# Shaping a nanobody interface on a RimI-like enzyme

The target was a ribosomal protein S18 acetylase RimI-like enzyme from an unclassified Janthinobacterium, possibly a single domain of it. The site comprised several strands, adjoining loops and nearby helices, offering both nonpolar and acidic side chains.

Target sequence: MFLPDNLDSLHTYAAKLGSHALRCEAWVAQKLVGLIAIYCNDHGTRTAFISNVSVLPDWYNRGIATQLLARAIEEARLAGMHEIRLEVDQDNASAIGLYCKAGFGKVSGTAQSIFMQRCIRI

Starting nanobody: EVQLQASGGGLVQAGGSLRLSCAASGRTGSINAMAWFRQAPGKEREFVTAIILALGYPSYTDSVKGRFTISRDNAKNTVYLEMNSLKPEDTAVYYCATKRNYLNPELDRESKYHYWGQGTQVTVSS

Co-folded model of the target and the binder:
Amino acid sequence: MFLPDNLDSLHTYAAKLGSHALRCEAWVAQKLVGLIAIYCNDHGTRTAFISNVSVLPDWYNRGIATQLLARAIEEARLAGMHEIRLEVDQDNASAIGLYCKAGFGKVSGTAQSIFMQRCIRI
Amino acid sequence: EVQLQASGGGLVQAGGSLRLSCAASGRTGSINAMAWFRQAPGKEREFVTAIILALGYPSYTDSVKGRFTISRDNAKNTVYLEMNSLKPEDTAVYYCATKRNYLNPELDRESKYHYWGQGTQVTVSS
């Protein structure tokens, strides 16, 4: 597997997005190539919610989404969350596969989308 | 659920310019990308352009590259389409659409878009 020189400079970074969401960003040089947004503000349920997962099409299959997801899980753990939920289209097999490999399982769904969830361990 | 309000259409002479906007409201936090599609009379709806909102990355169909520019204002949950050097072939109803949580690069497949606006008419006269 070949990695471009710019993957050695890949940086992930978490920052607040608006008042409630954290952005986990992936950068190659000065180019934002991927992002996960995660809400970690429901301390009553301690359930985080991934609301956005984006990777530039030309950067697919290079492990960027995997790295961002790992960072988002760690940020949820640091924020005191006990589980993470997300919604994904039923026909998005590549995303569902990524989430399954990261320990998410289906918990509910409709004809068009499913909710997936994983626990966060300390 | 997401509601989309498209506006900015109108009548313009060939060579002219228009700016369309599409404002999203409702459950906008999970919107991954917004796109413009168009449908000319008697034709199938076709992809024009899309932008991945969080990344600011645009994609264009070949026939509009260099003439059309998509941009976003994430604070307002709005995208804009600047249409320059308009041609009679650009005459169509322009629809904005959104898709949620996305790791698949298929920005140009209309079946992947979950919410659609009502459309705005663009008419380019010769």

Both chains were numbered sequentially, without an antibody numbering scheme. All structures and binding outcomes were computed, not measured. Each trial made replacements in the nanobody, starting from the best design so far, called the parent.

## Trial 1

The replacements were S to L at position 30 (CDR1), A to M at position 54 and L to W at position 55 (both CDR2). S30 had grazed target S51, A54 had rested on target L35, and L55 had lain against target L32–G34 and S54–L56.

Predicted affinity fell sharply, and no reliable pose emerged. The added bulk may have crowded the interface.

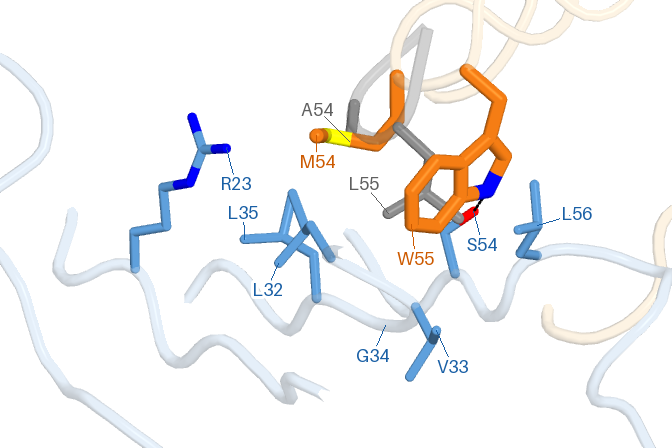
L to W at position 55 and A to M at position 54, near target L32, L35 and L56, with old side chains gray, new ones orange and target residues blue. Only one of the repeated predictions is pictured each time, with dashes for its possible hydrogen bonds; only those that persist from model to model count as bonds in the text.

## Trial 2

CDR2 received L to A at position 55 and Y to H at position 57. L55 had covered its nonpolar patch, and Y57 had leaned on target L56 and P57.

The predicted loss was large, leaving the pose uncertain. Shrinking both side chains probably removed needed hydrophobic contact.

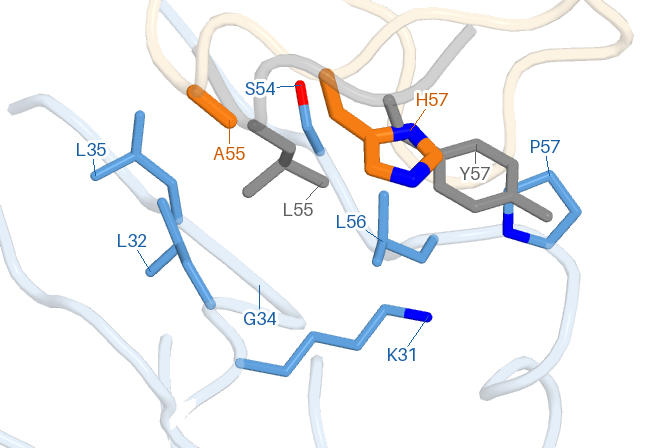
L to A at position 55 and Y to H at position 57, near target L32, L56 and P57.

## Trial 3

This trial paired N to E at position 32 (CDR1) with N to G at position 101 (CDR3). Both asparagines had hydrogen-bonded to the target V53 backbone, and N32 also to target S54.

The modelled interaction got stronger, and this design became the parent. The new residues made only light contact, but binder L103 gained a backbone hydrogen bond with target V53. Removing the asparagine side chains may have let the main chains meet.

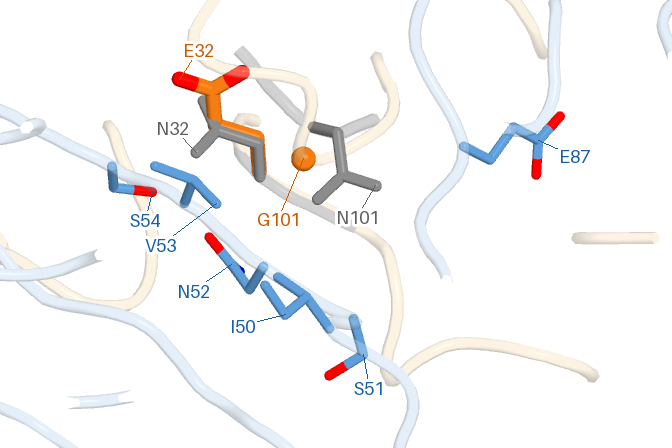
N to G at position 101 and N to E at position 32, near target N52, V53 and S54.

## Trial 4

CDR3 took G to A at position 101, L to F at position 103 and N to Y at position 104. G101 and N104 had touched the target lightly, while L103 had nestled against target V53, V55 and A65.

A large predicted loss followed, without a dependable pose. The enlarged loop may no longer have fitted.

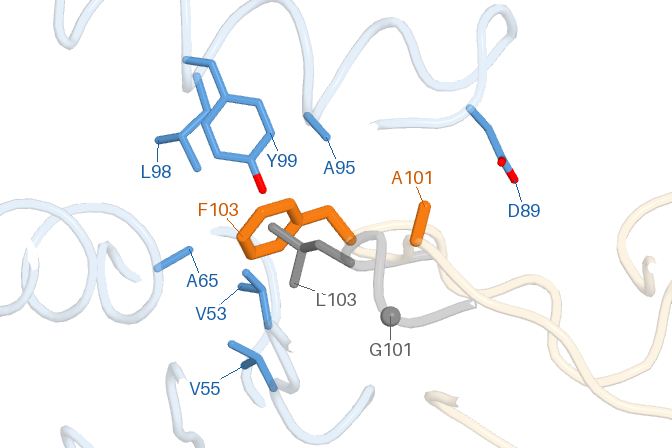
L to F at position 103 and G to A at position 101, near target V53, V55 and A65.

## Trial 5

The replacements were Y to D at position 57, G to S at position 101 and L to Y at position 103. Y57 had contacted target L56 and P57, G101 had skimmed target S51–V53, and L103 had occupied the pocket beside target A65.

Predicted affinity fell. S101 hydrogen-bonded to target D89 and Y103 reached further into the pocket, but D57 lost target P57. The extra contacts apparently did not compensate.

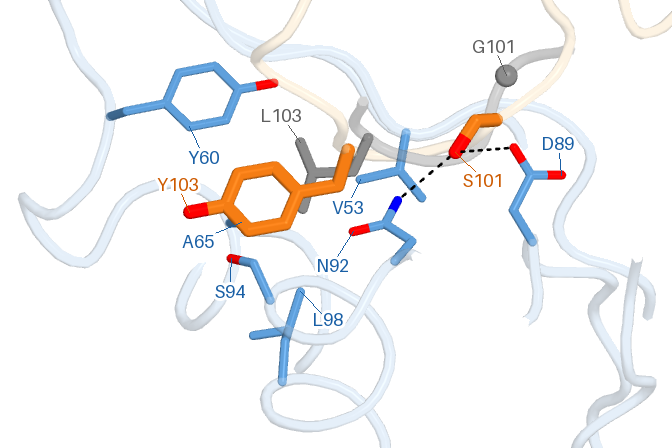
L to Y at position 103 and G to S at position 101, near target V53, A65 and D89.

## Trial 6

This trial combined S to D at position 30, K to R at position 99 and Y to R at position 102. S30 had brushed target S51, K99 had no lasting contact, and Y102 had lain along target E87–D89.

The predicted gain was large, making this the parent. R102 formed salt bridges with target E87 and D89, D30 hydrogen-bonded to target Y39 and S51, and R99 stayed unengaged. A positive charge between two carboxylates plausibly helped, though its share was not isolated.

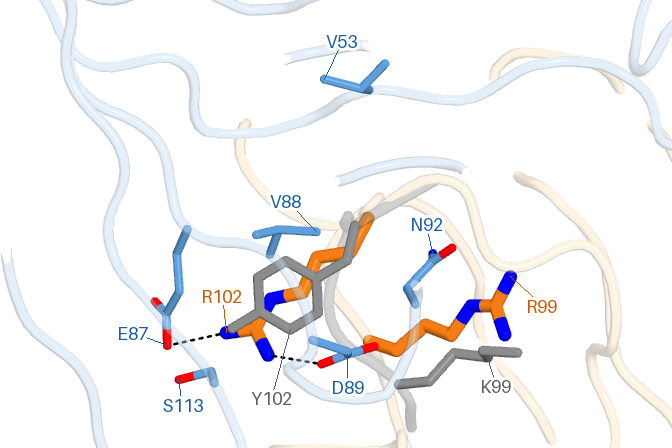
Y to R at position 102 and K to R at position 99, with target E87 and D89.

## Trial 7

R to L at position 27 (CDR1) accompanied L to F at position 103. R27 had touched target Y39, and L103 had filled its pocket.

Predicted affinity held about level, so the parent stayed. L27 made no lasting contact, whereas F103 kept the backbone bonds and also reached target L98. The pocket seemed able to accept a ring.

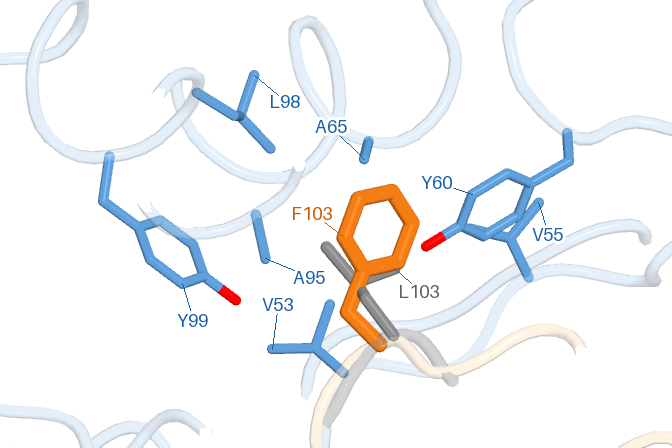
L to F at position 103, among target V53, A65, A95 and L98.

## Trial 8

The replacements were G to S at position 29, D to H at position 30 and E to N at position 106. G29 had grazed target L17, D30 had bonded to target Y39 and S51, and E106 had no regular partner.

The modelled interaction got much weaker. H30 lay against target F49 and S51, and binder E32 lost target S54. CDR1 may have been displaced, perhaps through losing its flexible glycine.

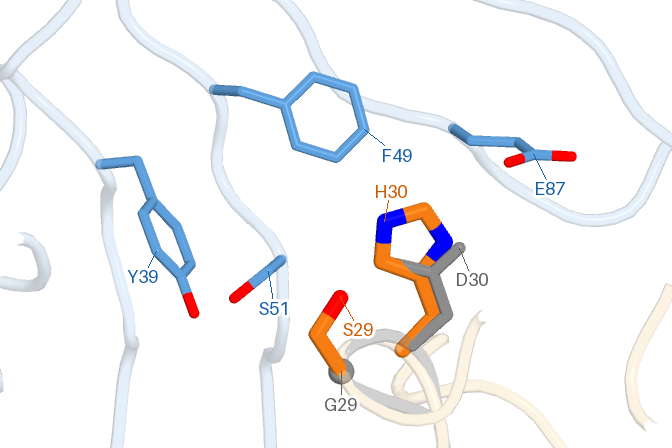
D to H at position 30 and G to S at position 29, near target Y39, F49 and S51, with the parent laid onto the new pose.

## Trial 9

D to H at position 30 came with P to T at position 58 and S to T at position 111. Only D30 had engaged the target, at Y39 and S51.

Predicted affinity rose, and this design became the parent. H30 rested on the same target pair without the hydrogen bonds, and neither threonine made steady contact. The contacts did not explain the gain, but histidine alone seemed an unlikely cause of the preceding loss.

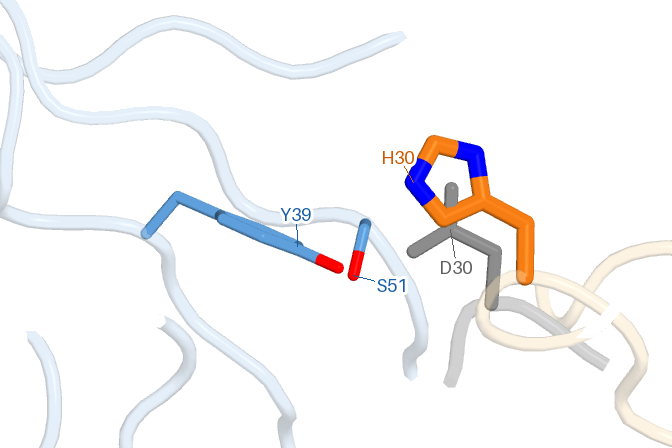
D to H at position 30, beside target Y39 and S51.

## Trial 10

This trial made L to G at position 55, R to N at position 102 and N to E at position 104. L55 had covered its patch, R102 had bridged target E87 and D89, and N104 had hydrogen-bonded to target D89 and N92.

There was a large predicted loss. G55 scarcely reached target L32, N102 bonded to target D89 without salt bridges, and E104 kept only a backbone bond to target Y60. Lost packing and charge pairing probably both mattered.

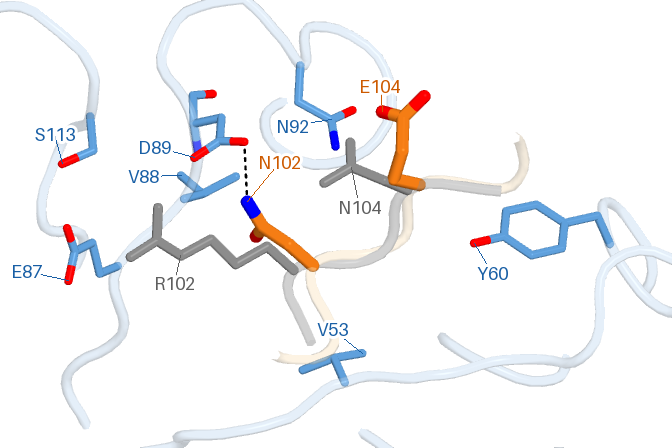
R to N at position 102 and N to E at position 104, near target E87, D89 and N92.

## Trial 11

The replacements were E to N at position 32, R to L at position 100 and R to S at position 102. E32 had contacted target N52 and S54, both arginines had paired with target E87, and R102 also with target D89.

Predicted affinity dropped steeply. Although N32 made additional hydrogen bonds, both salt-bridging groups were gone, and binder L103 lost its backbone bond to target V53. The acidic patch appeared to need positive partners.

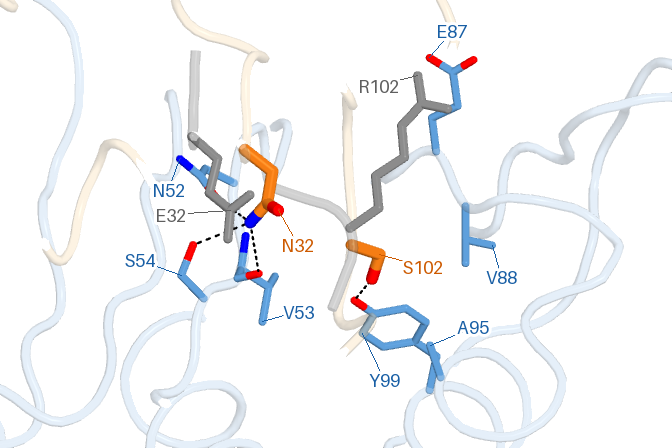
R to S at position 102 and E to N at position 32, near target V53, S54 and E87.

## Trial 12

L to F at position 55 was paired with P to F at position 105. L55 had sat on its patch, and P105 against target Y60.

The modelled interaction got weaker. Both rings kept their predecessors' partners, while binder E32 lost target N52. The cause was unclear, though proline may have helped shape CDR3.

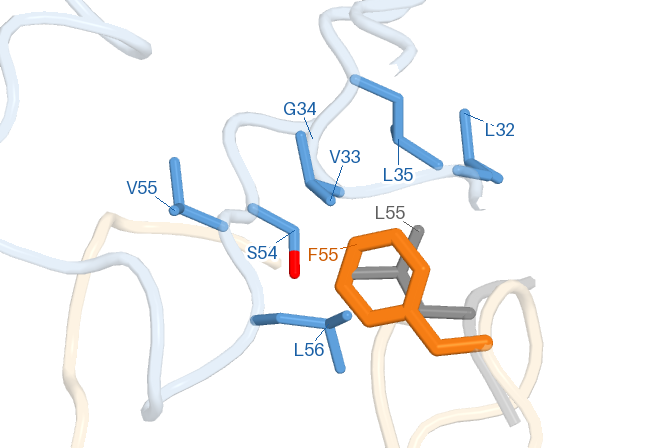
L to F at position 55, against target L32–G34 and S54–L56.

## Trial 13

CDR3 received G to R at position 101 and L to I at position 103. Both old residues had backbone bonds to target V53, and L103 had also packed against target V53, Y60, A65 and A95.

The predicted loss was large, with no trustworthy pose. A long side chain or a β-branched one may have obstructed the backbone pairing.

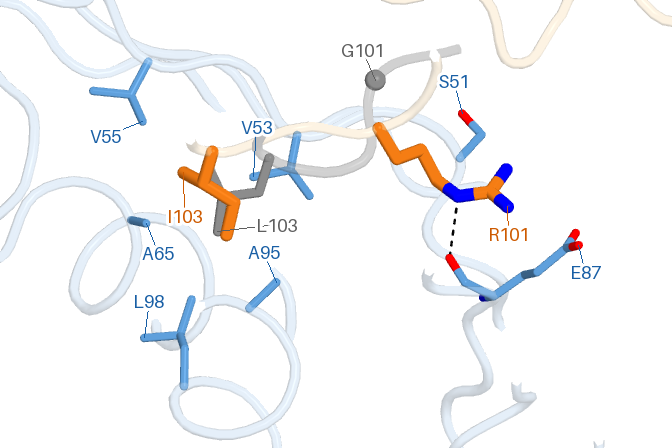
L to I at position 103 and G to R at position 101, near target V53, A65 and E87.

## Trial 14

The replacements were I to L at position 52 (CDR2), G to N at position 101 and N to K at position 104. I52 had grazed target S54 and P57, G101 had bonded to target V53, and N104 to target Y60, D89 and N92.

Predicted affinity fell greatly. All three new residues made only faint contact, and binder E32 lost its hold. Without those hydrogen bonds, CDR3 probably sat less snugly.

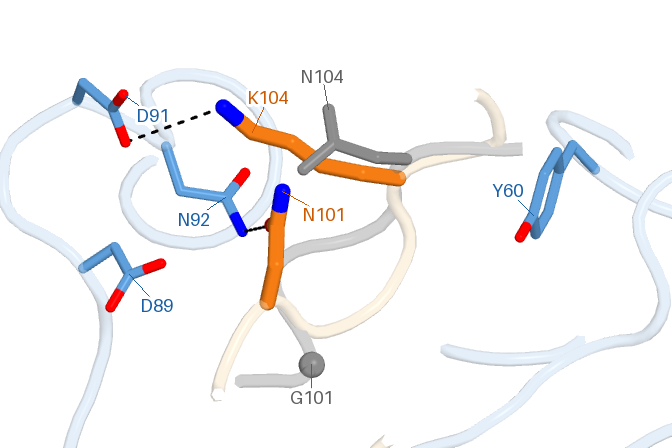
G to N at position 101 and N to K at position 104, near target Y60, D89 and N92, with the parent laid onto the new pose.

## Trial 15

This trial joined I to M at position 52, L to F at position 55 and N to D at position 104. I52 had brushed target P57, L55 had covered its patch, and N104 had bonded to target D89 and N92.

The modelled interaction was essentially unchanged, and the parent was kept. M52 settled on target P57, F55 retained the patch, and D104 sat near the like-charged target D89. Added packing may have offset repulsion.

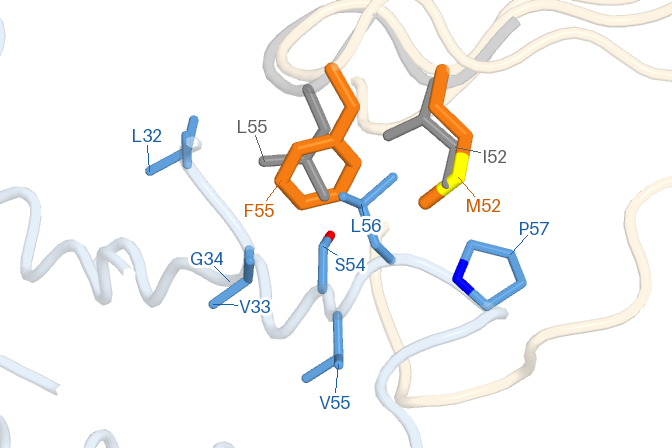
L to F at position 55 and I to M at position 52, near target L32, L56 and P57.

## Trial 16

The replacements were L to N at position 55, Y to T at position 57 and P to A at position 105. L55 and Y57 had together covered target L32–G34 and S54–P57, and P105 had touched target Y60.

A large predicted loss left the pose unresolved. Small polar residues were probably poor substitutes on this largely nonpolar surface.

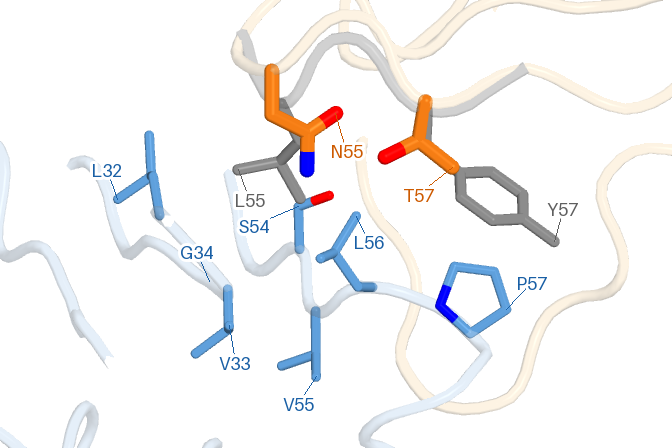
L to N at position 55 and Y to T at position 57, near target L32, L56 and P57, with the variant laid onto the parent's pose.

## Trial 17

CDR3 took G to N at position 101, R to Y at position 102 and L to D at position 103. G101 had bonded to target V53, R102 had bridged target E87 and D89, and L103 had filled the pocket.

Predicted affinity declined. The pose shifted: N101 bonded to the target E87 backbone, Y102 took over the pocket, and D103 lay near the like-charged target D91. Refilling the pocket may have softened the loss of the salt bridges.

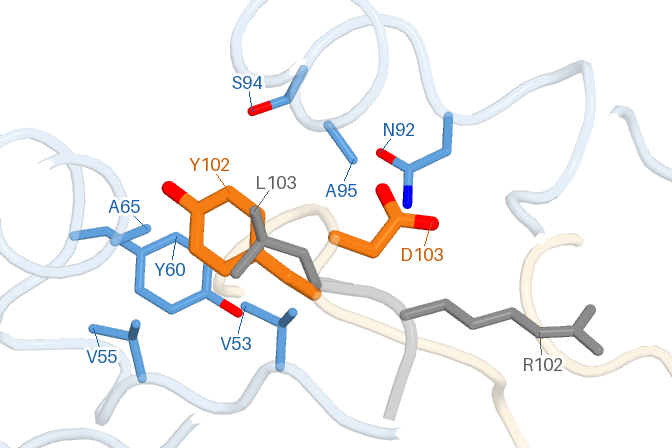
R to Y at position 102 and L to D at position 103, near target V53, Y60 and A65.

## Trial 18

The replacements were L to K at position 55, G to N at position 101 and K to I at position 112 (CDR3). L55 had covered its patch, G101 had bonded to target V53, and K112 had paired with target D89 and D91.

The modelled interaction got far weaker, and no credible pose remained. Packing, backbone pairing and charge matching may all have suffered.

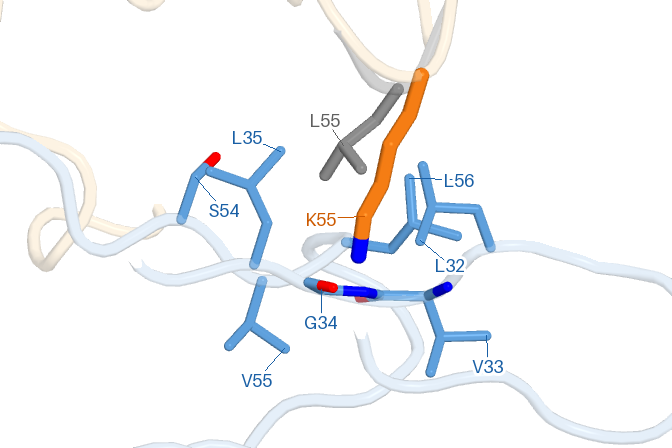
L to K at position 55, near target L32, V33 and L56, with the variant laid onto the parent's pose.

## What the target wants from a binder

The best design came from trial 9 and carried the replacements of trials 3, 6 and 9. Its interface was confidently modelled, and its predicted affinity was far above that of the start.

Final nanobody: EVQLQASGGGLVQAGGSLRLSCAASGRTGHIEAMAWFRQAPGKEREFVTAIILALGYTSYTDSVKGRFTISRDNAKNTVYLEMNSLKPEDTAVYYCATRRGRLNPELDRETKYHYWGQGTQVTVSS

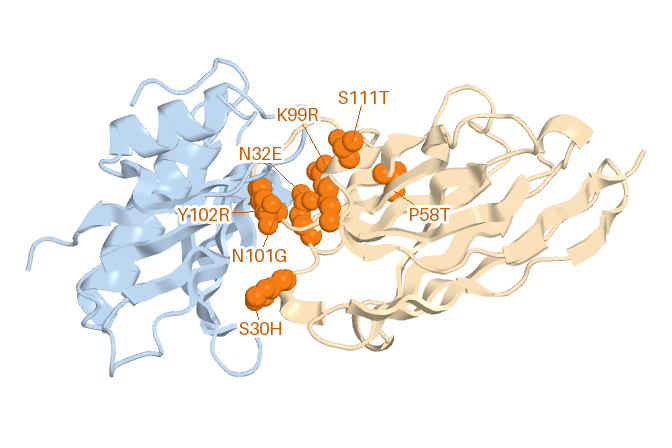
The final complex, with the target pale blue, the binder pale orange and side chains differing from the start as orange spheres.

Because replacements came in groups, individual roles remained inferences. The predictions favored a CDR3 with G101 pairing against the target V53 backbone and L103 filling the pocket between target V53, Y60, A65 and A95. They favored positive R100, R102 and K112 opposite target E87, D89 and D91, with neutral N104 bonding to target D89 and N92 and P105 against target Y60. In CDR2, they favored hydrophobic L55 and aromatic Y57 over target L32–G34 and S54–P57. In CDR1, H30 met target Y39 and S51, and E32 met target N52 and S54. Phenylalanine appeared tolerable at binder position 55 or 103 in some combinations.

The predictions argued against small, polar or very bulky residues at binder position 55, replacing Y57, adding any of the tested side chains to G101, and removing positive charge from beside the target's acidic patch.